# A minibinder against Gar1: review of the interface mutations

The binder covered a patch of β-strands and adjoining loops on Gar1, an H/ACA RNA-protein complex protein from unclassified Candidatus Bathyarchaeota. Part of this surface offered nonpolar side chains and exposed backbone, while a neighboring part was rich in serine and asparagine.

Target sequence: MKRLQRVGHVLHLSSNRNLIVRAEGRLPKIGWKAVDENLKVVGEIFDIIGPVSSPYISIRPKTQNIESFVGKPVYVIVPSHEREKRKR

Starting design, a 73-residue minibinder: MREKMERLEELSEKFLKNFKNLEVQEEMIKLIRELSEEAGVPWWFPKNSAWEFAEYMAREVVAAGPEDIFLNQ

Computed backbone of the complex, before any changes:
């Protein structure tokens, strides 16, 4: 069973057409797969930037119609090795 | 600190006119790092997206001013 972690909602696109998300909780790691609320692939975590108190996540999209994600939540699929760290 | 904030504002305006100016981009990131340390405000700095970081910061600096970013709340 895949484990999802909510990242936040998409604020806007960068000029390079990456998705910019204000982080709402635990930070994902660069390279993690990002999906929408329907588990459809959005892209991958590209970078973490900004103040530690209010960080932003840049996502490199791997899908079309990326404008439609603005205002919608984005999640990451937590890799199995990360879940093993939380065992017990 | 005030001198660095004034320079950052100048560079931010310049960067928004020419996103290809790598020298401005690099100086902006250096100034933000110095200001973060001087203000005691920890930051995540880019590993892959220096350009997007500079664009984000330039827009924030121009819109809110550097004082709000480093000395606010």
């Amino acid at each position: 069973m895949k484990r999802l972690q909510r990242v936040g909602h998409v604020l806007h696109l960068s000029s390079n057409r990456n998705l910019i998300v204000r982080a709402e909780g635990r930070l994902p790691k660069i390279g993690w797969k990002a999906v929408d609320e329907n588990l459809k692939v959005v892209g991958e975590i590209f970078d973490i930037i900004g103040p530690v108190s209010s960080p932003y996540i840049s996502i490199r999209p791997k899908t079309q119609n990326i404008e439609s994600f603005v205002g919608k939540p984005v999640y990451v699929i937590v890799p199995s090795h990360e879940r093993e760290k939380r065992k017990r | 600190m005030r001198e660095k904030m004034e320079r950052l504002e100048e560079l931010s305006e310049k960067f928004l006119k020419n996103f290809k100016n790598l020298e401005v981009q690099e100086e902006m990131i250096k100034l933000i790092r110095e200001l973060s340390e001087e203000a005691g405000v920890p930051w995540w700095f880019p590993k892959n997206s220096a350009w997007e970081f500079a664009e984000y910061m330039a827009r924030e600096v121009v819109a809110a001013g550097p004082e709000d970013i480093f000395l606010n709340q």

All complexes described here were modeled, and every binding outcome was predicted from them rather than measured. Each design was made from the template, meaning the best design up to that point, and was compared with it. Mutated positions always belong to the binder.

## 1. Position 56

The first mutation was Y to T at position 56, in the binder's third helix, where the tyrosine had rested against the target's own Y56. By the score, this design was far superior, and it became the template.

Threonine still touched target Y56 and also reached target I49. Binder E52, M57 and R59 gained contacts with target I20, Y56 and H12, respectively, although binder S49 lost some contact with target D47. The smaller side chain probably let the helix settle closer to the strands.

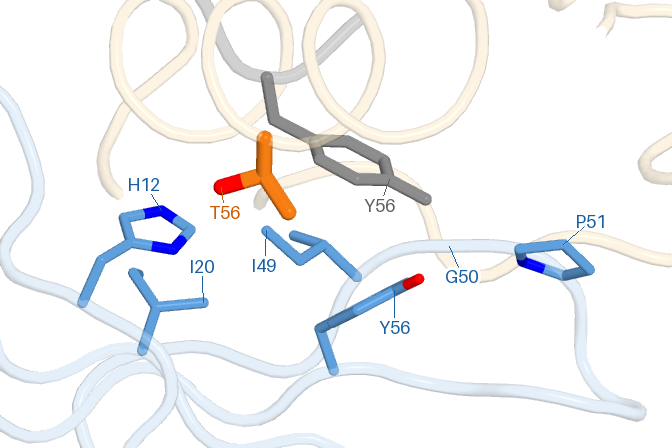
Y to T at position 56, with the old side chain in gray, the new one in orange, and target residues including H12, I20, I49 and Y56 in blue. Throughout, dashed lines are the polar contacts of just the one model drawn; the text follows the consensus of the predictions, so the two can differ.

## 2. Position 69

In the fourth helix, I to L at position 69 replaced a residue that only grazed target P51. The result was far superior by the score and was carried forward.

Leucine packed against the proline ring. Because the two side chains are equal in size, the likely reason was shape: leucine branches farther from the backbone, which may have brought its methyl groups within reach.

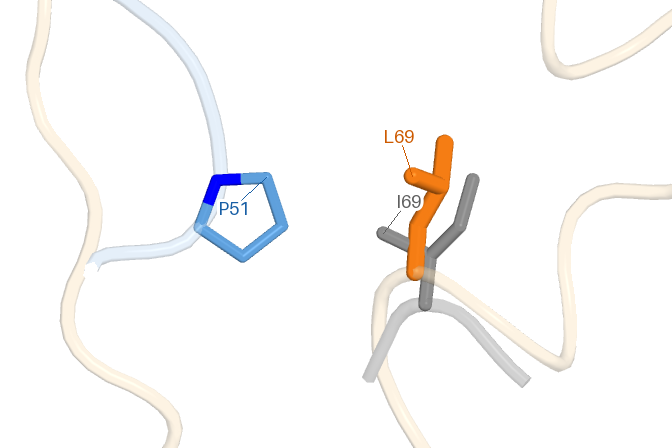
I to L at position 69, beside target P51.

## 3. Positions 44 and 51

This design combined W to Y at position 44 with W to K at position 51. Binder W44, in a loop, had lain against target L27, I48, I49 and V52 and made a backbone hydrogen bond with G50. Binder W51 had covered target S15 and N16. The pair proved superior by the score, and both mutations entered the template.

Tyrosine kept the contacts at position 44 and added target P55, while lysine hydrogen-bonded to target N16. The smaller ring may have fitted the nonpolar patch better, or lysine may have suited the polar loop. Neither mutation was tested alone.

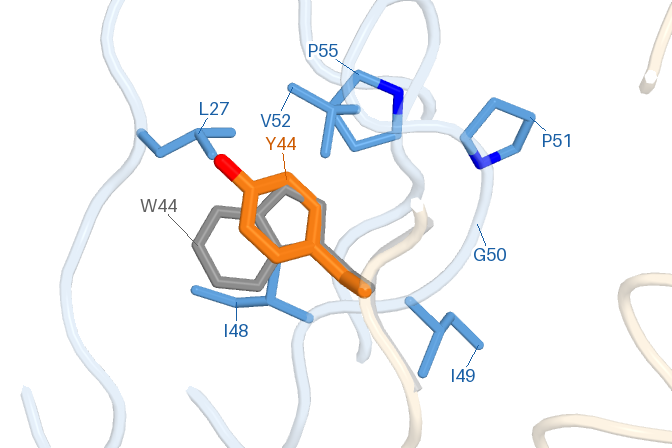
W to Y at position 44, among target L27, I48, I49, G50, V52 and P55.

## 4. Position 60

Binder E60 formed a salt bridge with target R22 and a hydrogen bond with target Y56. The mutation E to Q at position 60 left the score about level, so the template stood.

Glutamine hydrogen-bonded to both residues and lay against the tyrosine, which apparently made up for the salt bridge. Binder S49 lost its contact with target F46.

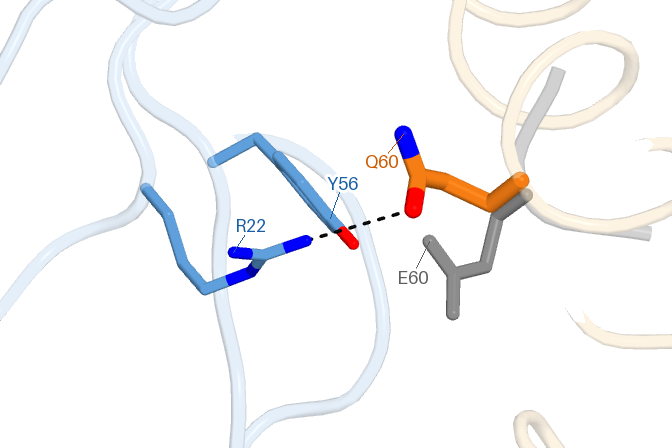
E to Q at position 60, with target R22 and Y56.

## 5. Position 43

W to M at position 43 altered a loop residue that lay over target G50 and P51. The design was comparable to the template by the score and was not adopted.

Methionine covered the same residues, while binder M57 gained contact with target P51 and binder S49 left target F46. A long nonpolar side chain seemed an adequate substitute for the ring.

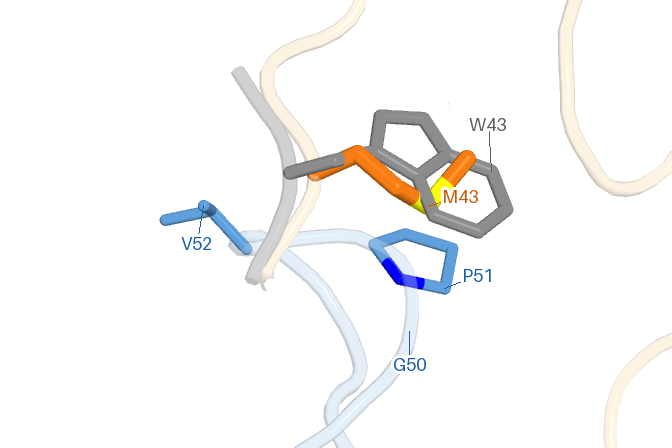
W to M at position 43, near target G50, P51 and V52.

## 6. Position 59

Next came R to T at position 59, where arginine had leaned on target H12. The score hardly moved, and arginine stayed.

Threonine made no lasting contact with the target, suggesting that the histidine contact contributed little to predicted binding.

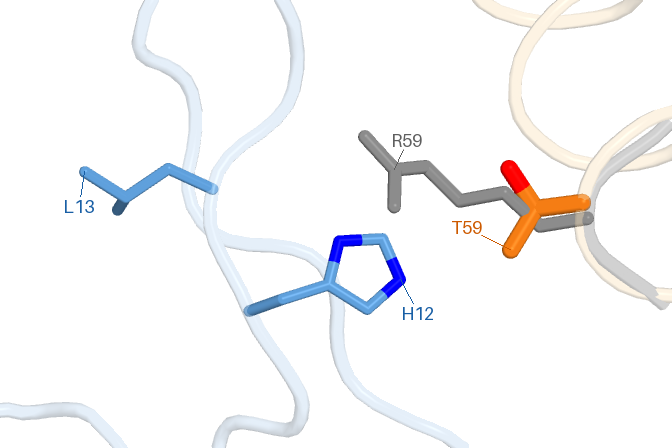
R to T at position 59, with target H12 and L13.

## 7. Position 47

Binder K47 touched target I30 and hydrogen-bonded through its backbone to target D47. With K to W at position 47, the design scored on a par with the template, which was retained.

Tryptophan reproduced both interactions, though binder S49 came away from target F46. The backbone bond needed no particular side chain, and the extra bulk apparently added nothing useful.

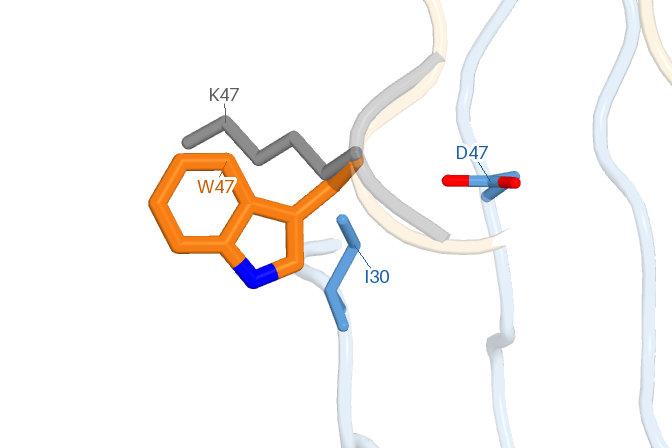
K to W at position 47, beside target I30 and D47.

## 8. Positions 19 and 44

F to L at position 19 was paired with Y to A at position 44. The phenylalanine had touched target S15, and the tyrosine had spanned target L27, I48, I49, V52 and P55. By the score the design was neither superior nor inferior, and it was set aside.

Leucine only brushed target S15. Alanine kept target I48, I49 and the backbone bond to G50. Binder Q73 gained a hydrogen bond to target S54, while binder K51 lost its bond to target N16. The contacts did not explain why losing the ring cost so little.

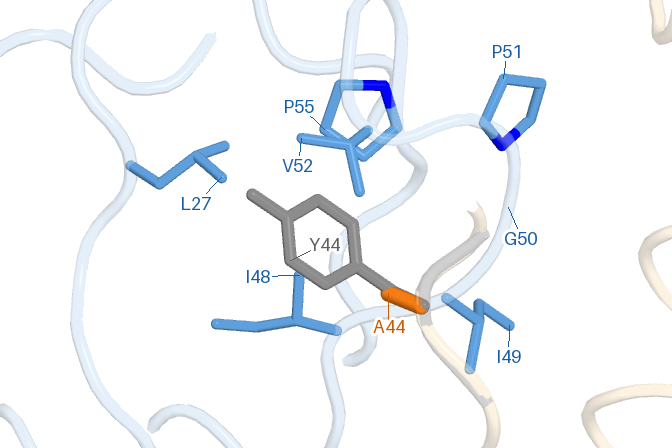
Y to A at position 44, with target L27, I48, I49, G50, V52 and P55.

## 9. Position 48

N to R at position 48 replaced an asparagine that lay against target F46, hydrogen-bonded to that residue's backbone, and used its own backbone to bond with target D47. The score was essentially unchanged, and the template remained.

Arginine lost the bond to target F46 but touched both residues and kept the backbone bond to D47. Binder P46 and S49 lost packing contacts, while binder E52 no longer sat close to the like charge of target D47. These effects may have offset each other.

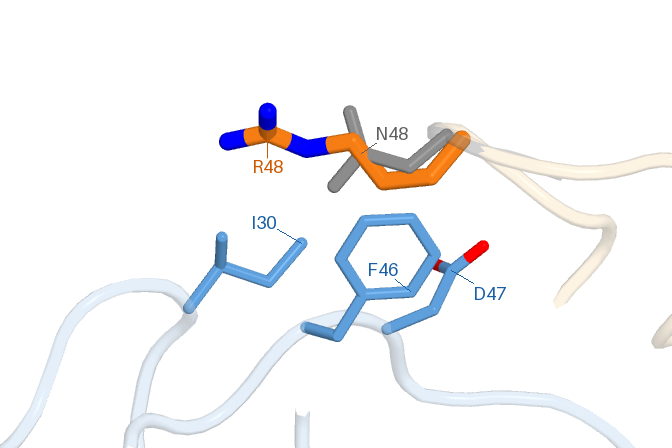
N to R at position 48, near target I30, F46 and D47.

## 10. Position 73

At the binder's C-terminus, Q to N at position 73 shortened a residue that touched target P51 and hydrogen-bonded to target S53. The design roughly tied with the template by the score and was not kept.

Asparagine found no stable partner. A chain end is often mobile, so its contacts may have been worth little.

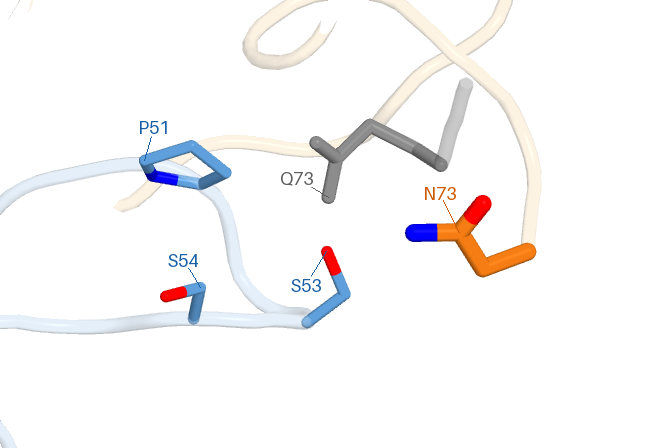
Q to N at position 73, with target P51, S53 and S54.

## 11. Positions 48 and 52

N to V at position 48 came with E to T at position 52. The asparagine had engaged target F46 and D47, and the glutamate had hydrogen-bonded to target S14, N18 and S58 and touched I20. This combination was inferior by the score and was dropped.

Valine stayed against target F46 and D47 but lost the bond to the F46 backbone. Threonine bonded only to target N16, and binder S49 and K51 lost contacts with target F46 and N16, respectively. Loss of the glutamate's hydrogen-bond network was a plausible cause, though valine may have shared the blame.

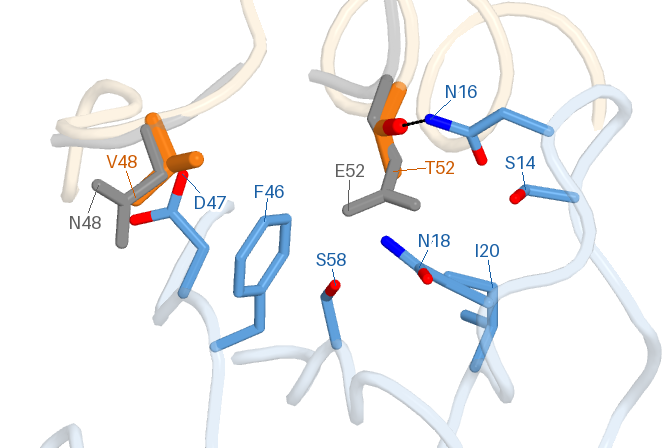
E to T at position 52 and N to V at position 48, with target S14, N16, N18, F46, D47 and S58.

## 12. Positions 44 and 48

Here Y to V at position 44 accompanied N to V at position 48. The tyrosine had filled the target's nonpolar patch, and the asparagine had bonded to target F46 and D47. The score placed this design far inferior to the template, which stayed.

Binder V44 kept target I48, I49 and the G50 bond but lost L27, V52 and P55. Binder V48 lost the bond to target F46, and binder S49 no longer touched that residue. Alanine at position 44 and arginine at position 48 had given up similar contacts in designs that held level, so neither loss alone seemed sufficient. The losses may have compounded, or β-branched valines may have strained the loop.

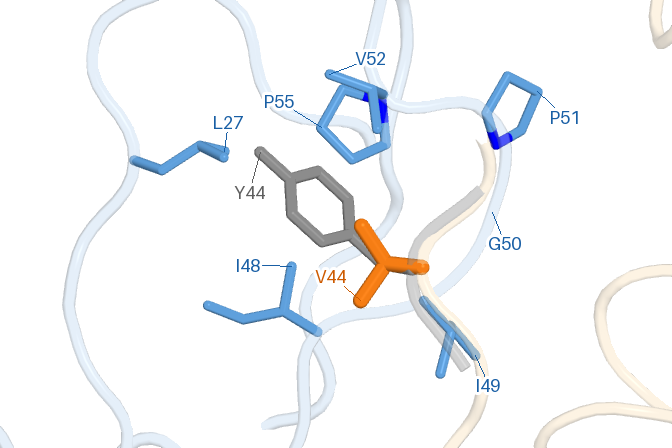
Y to V at position 44, among target L27, I48, I49, G50, V52 and P55.

## 13. Position 43

W to Q at position 43 put an amide where tryptophan had covered target G50 and P51. The design came out inferior by the score, and tryptophan was retained.

Glutamine touched the same residues. Binder S49 lost target F46, but that had also happened with methionine, so the contacts alone did not account for the difference. A polar amide was probably a poorer cover for this nonpolar surface.

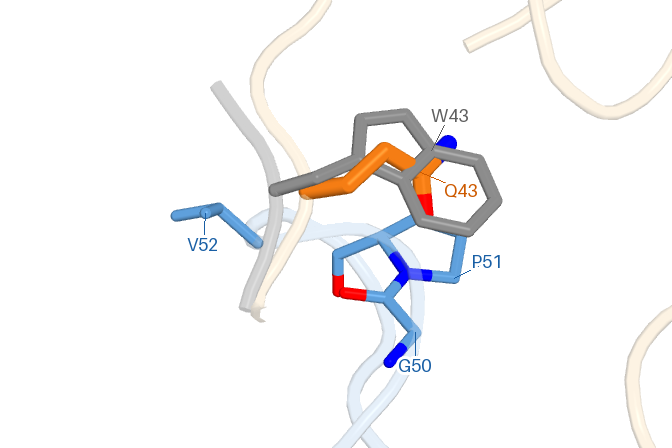
W to Q at position 43, beside target G50, P51 and V52.

## 14. Positions 43 and 46

This design joined W to Y at position 43 with P to R at position 46. The tryptophan had lain on target G50 and P51, and the proline on target I49. By the score it was inferior, and neither mutation was kept.

Tyrosine preserved the contacts at position 43. Arginine left target I49 for a salt bridge with D47 and a bond to the F46 backbone. Binder S49 and M57 gained contacts, but binder K47 lost target I30 and D47, and binder N48 lost its bond to target F46. Removing proline may have rearranged the loop unfavorably, although tyrosine's part could not be separated.

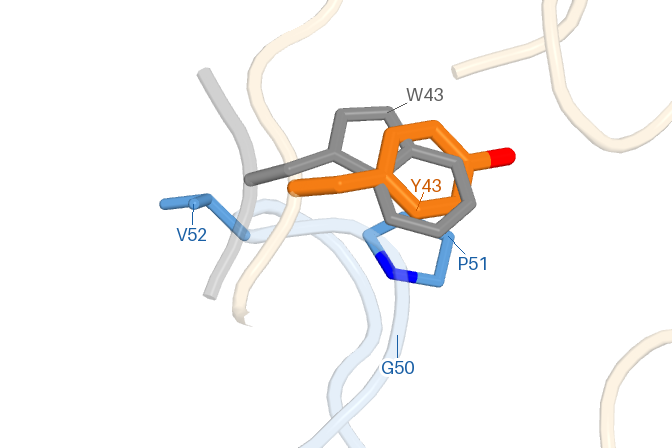
W to Y at position 43, with target G50, P51 and V52.

## 15. Position 73

Q to H at position 73 replaced the glutamine that met target P51 and S53. The score showed no real difference, and the template was unchanged.

Histidine held no steady contact, and binder E60 lost its salt bridge to target R22. As in earlier designs, both interactions appeared dispensable.

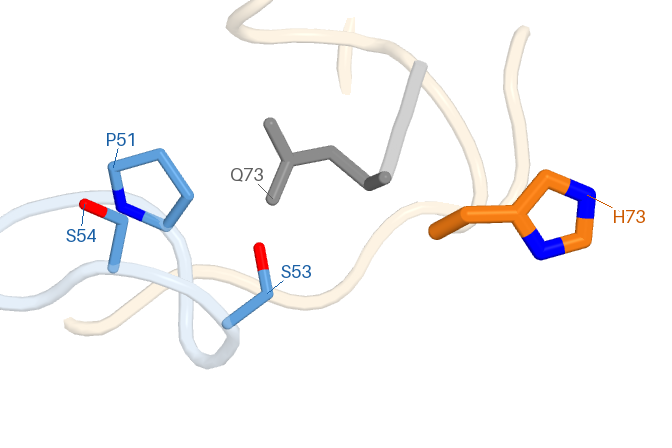
Q to H at position 73, near target P51, S53 and S54.

## 16. Positions 55 and 60

E to F at position 55 was combined with E to K at position 60. Binder E55 had touched target S14 and S15 and hydrogen-bonded to the latter, while binder E60 had engaged target R22 and Y56. The design about matched the template by the score and went no further.

Phenylalanine lay on both serines without hydrogen bonds, and lysine bonded to target H12 and touched target Y56. Several neighboring contacts shifted as well. New packing may have balanced the lost polar interactions.

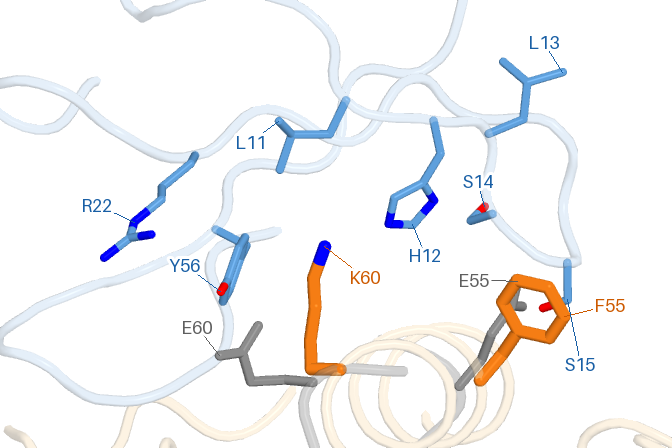
E to F at position 55 and E to K at position 60, with target H12, S14, S15, R22 and Y56.

## 17. Positions 47 and 52

K to L at position 47 was made alongside E to D at position 52. The lysine had contacted target I30 and D47, and the glutamate had bonded to target S14, N18 and S58. The score stayed about even, so the template was kept.

Leucine preserved the lysine's contacts. Aspartate gave up the glutamate's packing but kept its hydrogen bonds and added one to target N16, which binder K51 released. A shorter carboxylate apparently served this polar cluster equally well.

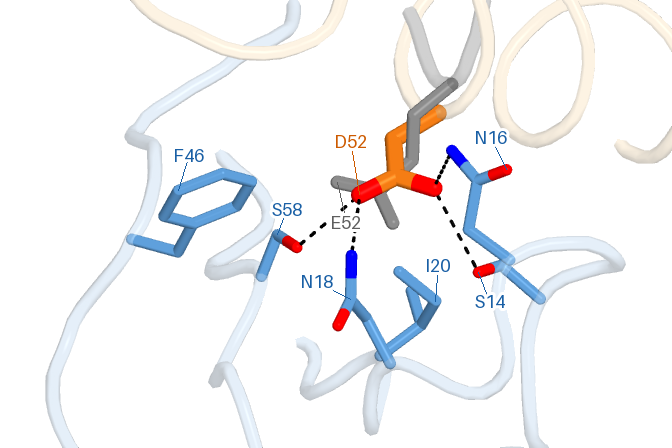
E to D at position 52, among target S14, N16, N18, I20 and S58.

## 18. Positions 19 and 52

F to H at position 19, which touched target S15, was paired with E to D at position 52, which bonded to target S14, N18 and S58. The result was equivalent by the score and was not carried forward.

Histidine stayed on target S15. Aspartate again kept the network and bonded to target N16 as binder K51 let go, supporting the idea that the carboxylate mattered more than side-chain length.

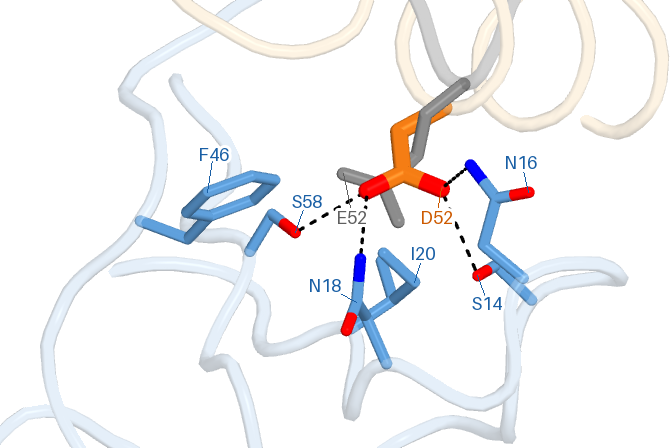
E to D at position 52, with target S14, N16, N18, F46 and S58.

## 19. Position 55

E to D at position 55 shortened the side chain that lay on target S14 and S15 and hydrogen-bonded to S15. By the score, the design was level with the template and did not replace it.

Aspartate kept the hydrogen bonds and the contact with target S14, while binder E52 shifted its contacts toward target N16 and S58. The polar patch seemed to accept either arrangement.

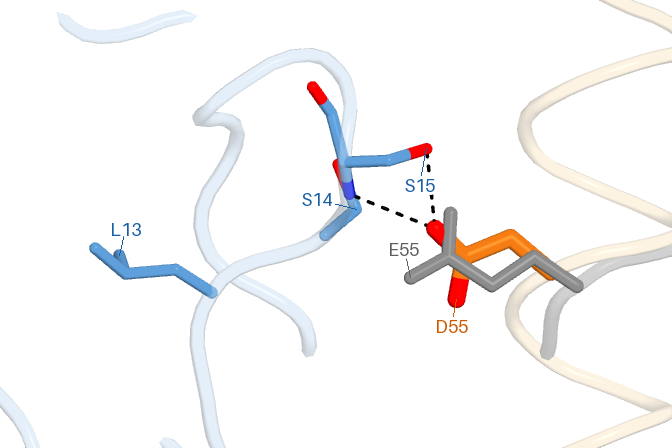
E to D at position 55, beside target L13, S14 and S15.

## The best design and what the target favored

The best design overall was design 3, far superior to the start by the score and with a confidently predicted interface. It carried Y to T at position 56, I to L at position 69, W to Y at position 44 and W to K at position 51.

Final sequence: MREKMERLEELSEKFLKNFKNLEVQEEMIKLIRELSEEAGVPWYFPKNSAKEFAETMAREVVAAGPEDLFLNQ

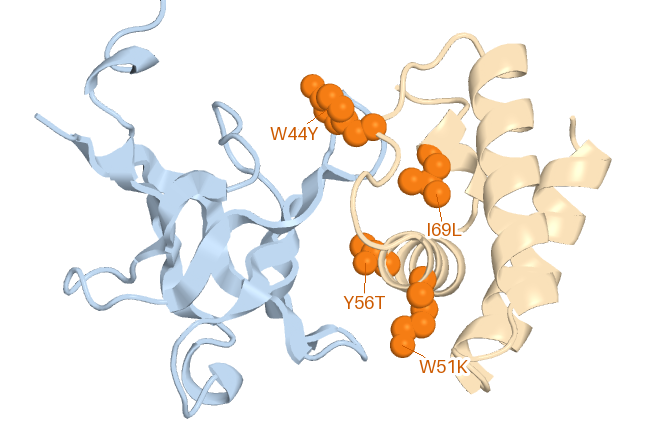
The whole final complex, with the target in pale blue, the binder in pale orange, and side chains that differ from the start as orange spheres.

The predictions favored a binder whose loop, at positions 42 to 49, made backbone hydrogen bonds to target D47, G50 and V52, with a helix packed alongside. The clearest preferences were threonine rather than bulky tyrosine at binder position 56, facing target I49 and Y56, and leucine at position 69 against target P51. Binder position 43 favored a large nonpolar side chain, tryptophan or methionine, and position 52 did well with either carboxylate reaching target S14, N18 and S58. Tyrosine at position 44 and lysine at position 51 were favored as a pair, though neither was shown to be essential. Binder positions 19, 47, 55, 59, 60 and 73 tolerated the substitutions tried.

The predictions argued against glutamine at position 43, against valine at position 48 combined with either valine at 44 or threonine at 52, and against tyrosine at 43 combined with arginine in place of the loop proline at 46.